The target is a NUDIX hydrolase from Bacillales.

Target sequence: MISQAAIVHSGNVLMVKQKVQRGAVVWNFPGGGVEPNETPEQACTREVKEETGYTVEIQALLQKSPSKYTFLAGVKGGGLFIDRTLPENEDIFEAKWIALDDIDKFDSYTWPVINRILQRKRESEAQLQ

Starting minibinder, 68 residues: GELQRSILEQLTPEQREKFFKFMAEYYEALFGETDFTKETYDNFPSDELLAGAKHFFAKNGIPFKEPQ

Backbone model:
């Protein structure tokens, strides 16, 4: 079971450039495996802190599949830092705030999440009218 | 259905092959399932299919005409 975060701030989402199990290097959401004694939410915040240096607040569940939880999150504190002393960060090469409209950065695996974020934004804007 | 047909009619055979590869991965991302067939495509939920198709067309520089 994987838990990951779409961390959104000012029209950007935080992504990590990492090597995945199929060997490709891709832009992906920060996250990782849920450990036996934690909830998916706890795993999400722990992995985000380890991989990006940010402390985040879970705001919503965006997407759940049999193998993965994806949460919407906002920054509570910290700052961008990839701790290279952690073995689990070995495959994370870069972290970057990517604009939500930067289509070329989102692939078949990440687009469902980005689309959900954009839908929530459109729905929120419609309510203010 | 009509949406599935309309999408394919806008793609060349070569583009359809890339599209189905994209759709298989997209389906796995949405539902956690890896078995993607023509039947899977034909039964794809319309809102998710539309969102995926729009992204694929935009990323590949293909103009997309949405069904009414």
């Amino acid at each position: 079971m994987i838990s990951q975060a779409a961390i959104v701030h000012s029209g950007n989402v935080l992504m990590v450039k990492q090597k995945v199990q199929r060997g490709a290097v891709v832009w992906n959401f920060p996250g990782g495996g849920v450990e036996p004694n934690e909830t998916p939410e706890q795993a999400c915040t722990r992995e985000v802190k380890e991989e990006t240096g940010y402390t985040v607040e879970i705001q919503a569940l965006l997407q759940k599949s049999p193998s993965k939880y994806t949460f919407l999150a906002g920054v509570k504190g910290g700052g961008l830092f990839i701790d290279r002393t952690l073995p689990e960060n070995e495959d994370i090469f870069e972290a970057k705030w990517i604009a939500l409209d930067d289509i070329d950065k989102f692939d078949s695996y990440t687009w469902p999440v980005i689309n959900r974020i954009l839908q929530r934004k459109r729905e929120s804007e419609a309510q203010l009218q | 259905g009509e949406l599935q047909r309309s999408i394919l009619e806008q793609l060349t055979p070569e583009q359809r092959e890339k599209f189905f590869k994209f759709m298989a991965e997209y389906y796995e991302a949405l539902f956690g399932e890896t078995d993607f067939t023509k039947e899977t495509y034909d039964n794809f939920p319309s809102d998710e299919l539309l969102a995926g198709a729009k992204h694929f067309f935009a990323k590949n520089g293909i103009p997309f005409k949405e069904p009414q």

All structures and binding outcomes described here are computed predictions, not measurements.

A51T: a much worse predicted binder than the starting design. In binder helix 4, A51 hydrogen-bonds through its backbone to target W111, whereas the mutant cannot be placed reliably on the target. Threonine branches close to the backbone and may not fit where the chains approach so closely.

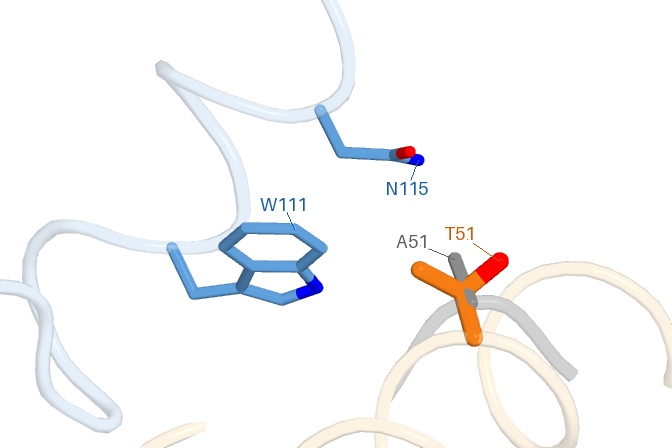
A51T near target W111 and N115, with the old side chain in gray, the new one in orange and target residues in blue. The close-ups each come from a single predicted structure, whose polar contacts are dashed; the text counts only contacts that most of the models share.

If H55Y is introduced, binding is expected to improve greatly. Binder H55, in helix 4, rests against target F106 and W111 and hydrogen-bonds to the F106 backbone. Tyrosine keeps these interactions and extends both packing and backbone hydrogen bonding to target I103 and D107, although binder K59 loses contact with target D104. The larger ring probably fills the site better. This mutant becomes the current lead.

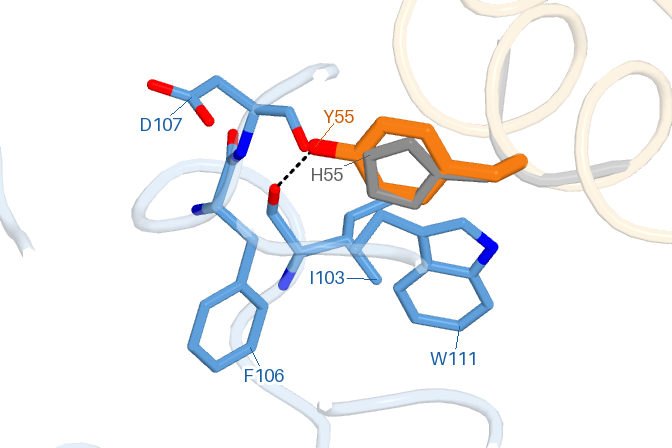
H55Y with target I103, F106, D107 and W111.

A29Y+F31M is predicted to impair binding severely. In binder helix 2, A29 makes a backbone hydrogen bond to target Q63 and lies against Y109; tyrosine instead meets target Q63, P112 and V113. M31 loses the faint contact of F31 with target S65 and P66. The binder shifts, bringing its F22 and Y26 onto target W111 but separating its L30 from target P112 and costing Y55 some interactions. Bulk at position 29 may drive the shift, though neither replacement is tested alone.

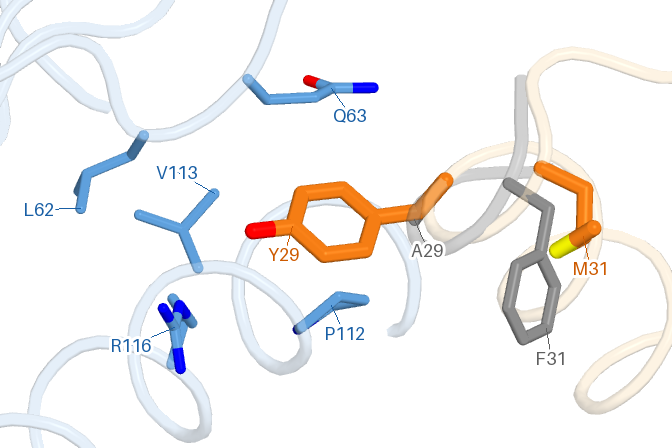
A29Y+F31M near target Q63, P112 and V113, with the old binder superposed on the new pose.

Following R5K, predicted binding to the target is essentially unaltered. Neither side chain at this helix 1 position makes lasting contact with the target, and the positive charge is conserved. The current lead keeps R5.

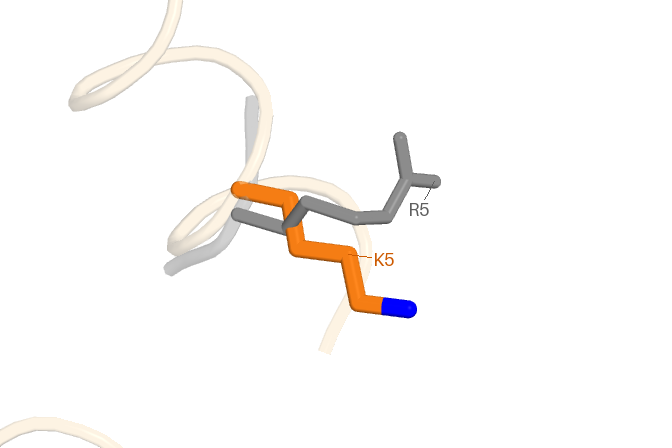
R5K, with no target residue near enough to draw.

Following F31W+Y55H, the modelled complex shows impaired binding. Binder W31 only grazes target S65 and P66, as F31 does. Histidine at position 55 gives up the packing against target D107 and the hydrogen bonds to the I103 and D107 backbones, while binder K59 regains target D104. The losses at position 55 are the likelier cause, given the earlier result for H55Y alone.

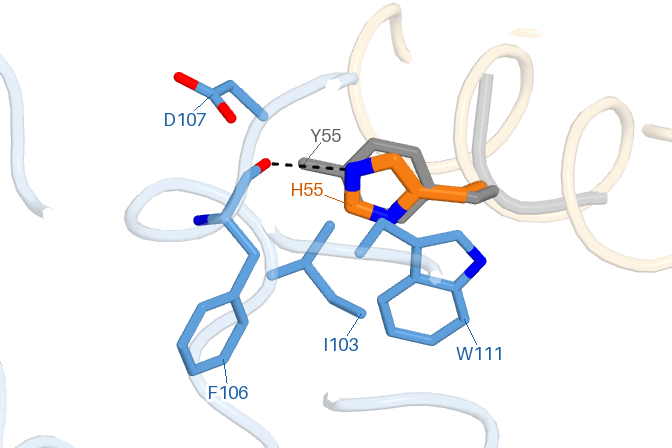
Y55H with target I103, F106, D107 and W111.

E28F+G32S: a far poorer binder in the prediction. Both binder positions are peripheral, with E28 in helix 2 brushing target Y109 and the loop residue G32 brushing target S65 and P66. The mutant has no dependable bound arrangement, which these slight contacts do not explain.

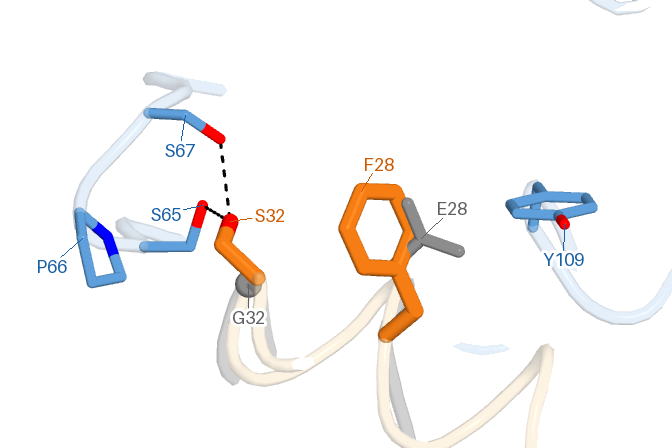
E28F+G32S with target S65, P66, S67 and Y109.

If F22Q is introduced, the predicted result is a large impairment. Binder F22, in helix 2, sits against target S108, which glutamine hardly reaches. Binder E25 gains packing on S108, but Y55 loses its hydrogen bond to target I103 and its packing against F106. The ring at position 22 may therefore help to seat other parts of the interface.

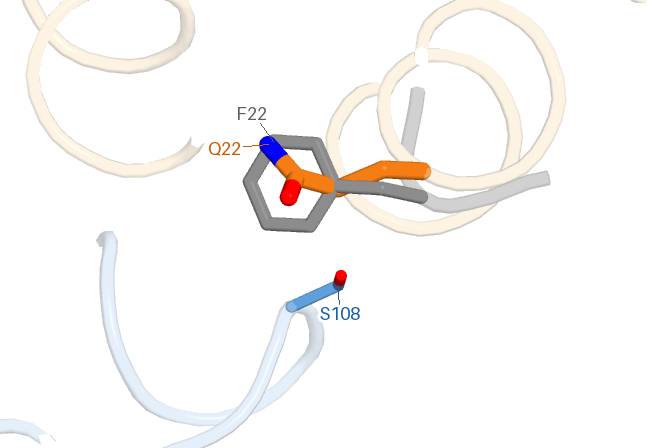
F22Q beside target S108.

K38E is expected to weaken binding greatly. Neither lysine nor glutamate at this helix 3 position touches the target consistently, so the contacts offer no explanation. Reversing the charge might affect the binder's fold or longer-range electrostatics.

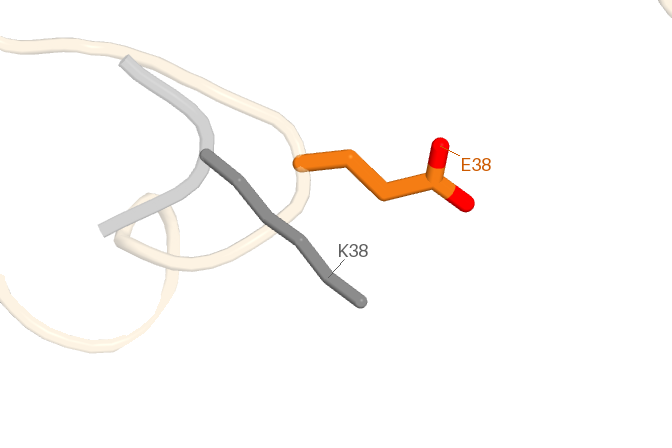
K38E, with no target residue close enough to be shown.

Following L30F+A58M, computed binding is sharply reduced. Binder L30, in helix 2, lies against target P112, and A58, in helix 4, just reaches target I103. No reliable complex emerges for the mutant. Both replacements add bulk, and either could crowd the interface.

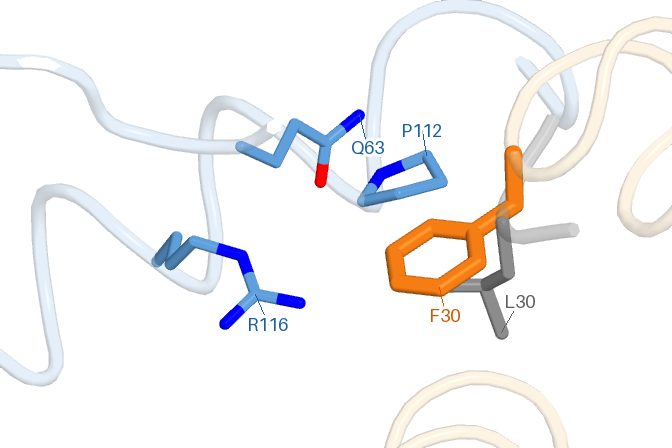
L30F with target Q63, P112 and R116.

Following A29L+K59R, the complex shows strongly impaired predicted binding. In the current lead, A29 engages target Q63 and Y109, and K59, in helix 4, hydrogen-bonds to the backbone of target F106. The mutant's placement is too uncertain to assign contacts. A second setback with a larger residue at position 29 suggests limited room there, although arginine may contribute.

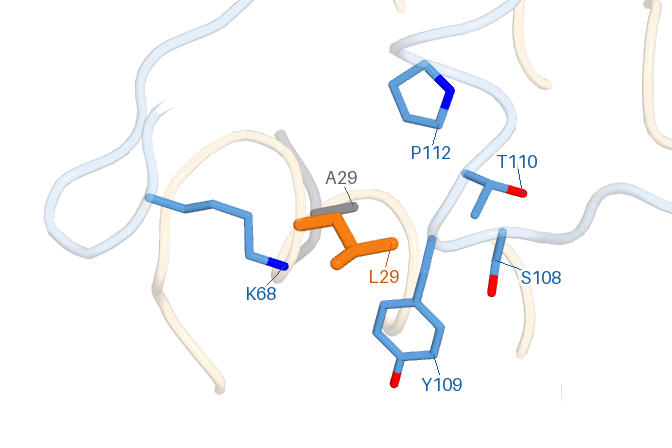
A29L near target S108, Y109 and P112, with the mutant superposed on the earlier pose.

E25D+Y55R: a much weaker predicted binder. Binder E25, in helix 2, hydrogen-bonds to target S108 and leans on Y109, while Y55 covers the patch around target F106 and W111. The mutant finds no convincing position on the target. Aspartate may be too short, or flexible, charged arginine may be a poor substitute for a ring; their effects cannot be separated.

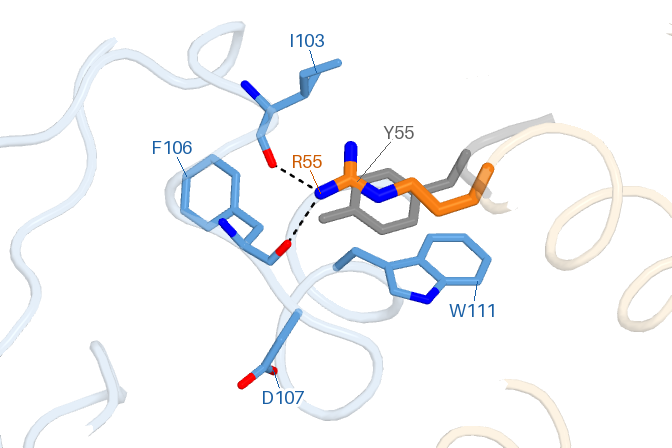
Y55R with target I103, F106, D107 and W111.

If L30F+G32I is introduced, binding is expected to fall steeply. Binder L30 contacts target P112 and G32 skims target S65 and P66, but the mutant yields no trustworthy pose. Both mutants containing L30F fare badly, hinting that a rigid ring fits poorly there. Isoleucine could also strain a loop that relies on the flexibility of glycine.

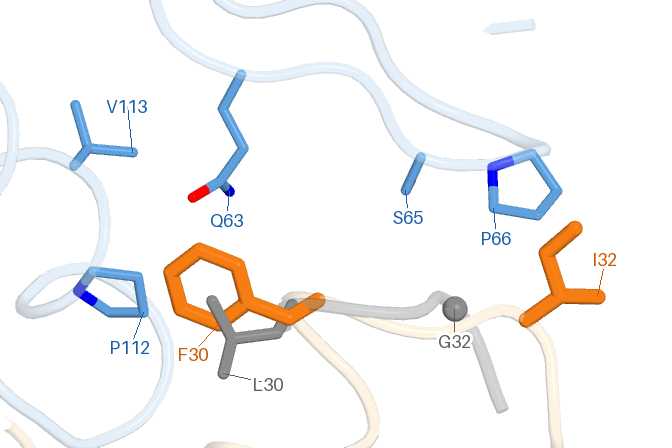
L30F+G32I near target Q63, S65, P66 and P112, with the mutant overlaid on the earlier pose.

F31Y+A51S is predicted to improve binding. Binder Y31 retains only marginal contact with target S65 and P66. S51 keeps the backbone hydrogen bond to target W111 and adds side-chain hydrogen bonds to W111 and N115. A small, unbranched hydroxyl side chain seems to fit where threonine does not, but the gain cannot be assigned to either replacement alone. Both join Y55 in the current lead.

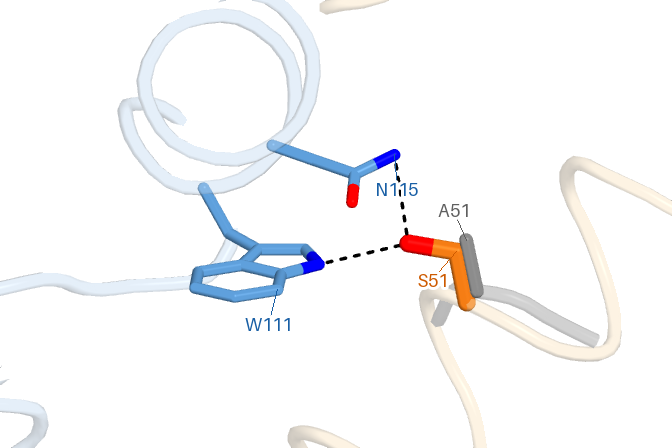
A51S with target W111 and N115.

Following G52Y, predicted binding is greatly reduced. Binder G52, in helix 4, lightly touches target W111, and with tyrosine there the binder has no well-defined placement. The absence of a side chain may be what lets this helix lie close to the tryptophan.

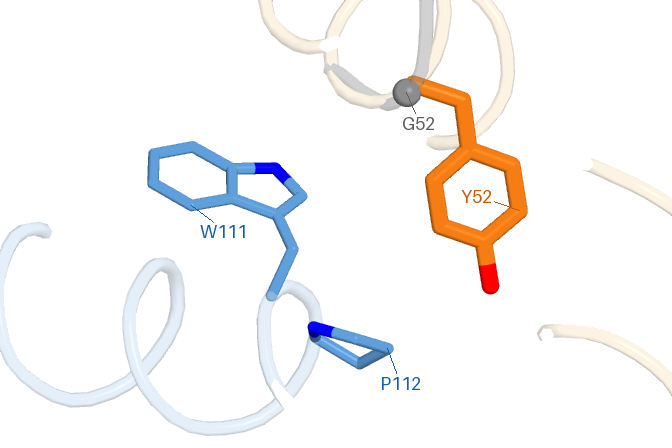
G52Y near target W111 and P112, with the mutant overlaid on the earlier pose.

Following S51A+Y55F, the modelled complex shows improved binding. Binder A51 keeps only its backbone hydrogen bond to target W111. F55 still packs against target F106, D107 and W111, but loses the I103 contact and the hydrogen bonds that tyrosine makes to the target backbone. The two hydroxyl groups are thus jointly dispensable, perhaps because their bonds do not repay the cost of removing them from water. Neither replacement is isolated, and both enter the current lead, which retains Y31.

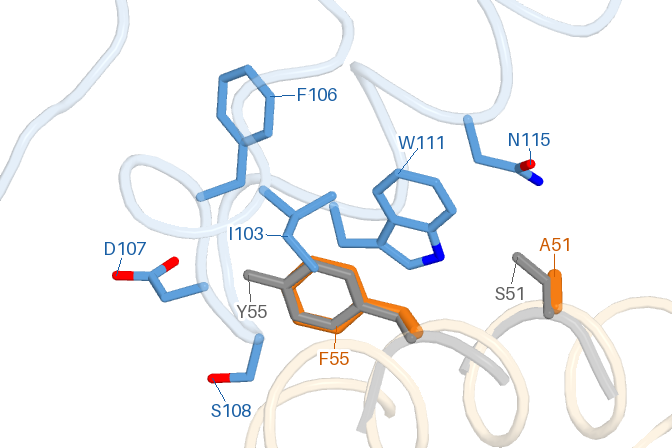
S51A+Y55F with target I103, F106, D107, W111 and N115.

F55H: a far worse binder by prediction. Histidine gains contact with target I103 and a hydrogen bond to the F106 backbone, and binder K59 again meets target D104, but packing against target D107 is lost. Nonpolar ring surface appears to matter more here than an added hydrogen bond. The current lead keeps F55.

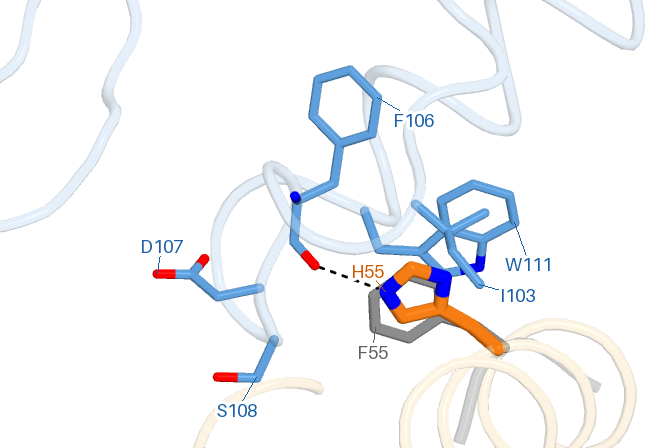
F55H with target I103, F106, D107, S108 and W111.

The best design carries F31Y+H55F relative to the start and is predicted to bind far better, with a confidently modelled interface.

Final sequence: GELQRSILEQLTPEQREKFFKFMAEYYEALYGETDFTKETYDNFPSDELLAGAKFFFAKNGIPFKEPQ

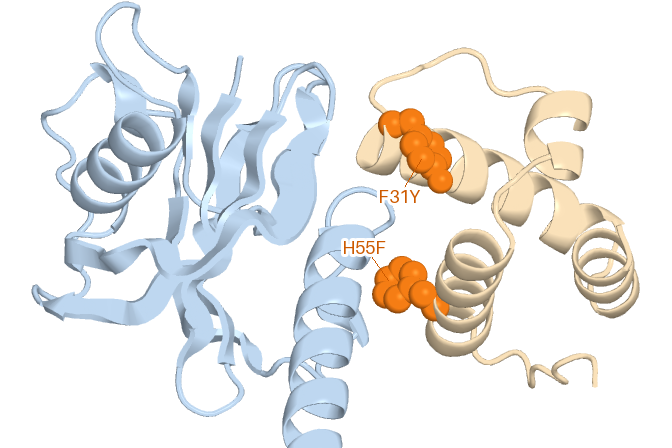
The final complex, with the target in pale blue, the binder in pale orange and the side chains changed by F31Y+H55F as orange spheres.

The predictions favor a binder that lays helices 2 and 4 against the target segment from F106 to P112. Binder position 55 prefers a six-membered aromatic ring against target F106, D107 and W111. Phenylalanine and tyrosine each far outperform histidine, and the hydroxyl is not required. Beside target W111, binder position 51 should stay small, as alanine or serine, and position 52 is best left as glycine. Charged residues complete this helix in the final model, where binder E48 forms a salt bridge with target R116 and binder K59 hydrogen-bonds to the backbone of target F106.

On helix 2, the favored design has aromatic F22 against target S108, aromatic Y26 against target W111 and P112, and E25 reaching target S108 and Y109. It keeps a small A29 close to target Q63, Y109 and P112, and aliphatic L30 on P112. Binder Y31 is peripheral, and its own contribution is unresolved.

The predictions argue against threonine at binder position 51, tyrosine at 52, glutamine at 22 and glutamate at 38, even though the last makes no lasting target contact. Added bulk at 29, 30 or 32 also looks unfavorable, although that evidence comes only from paired replacements.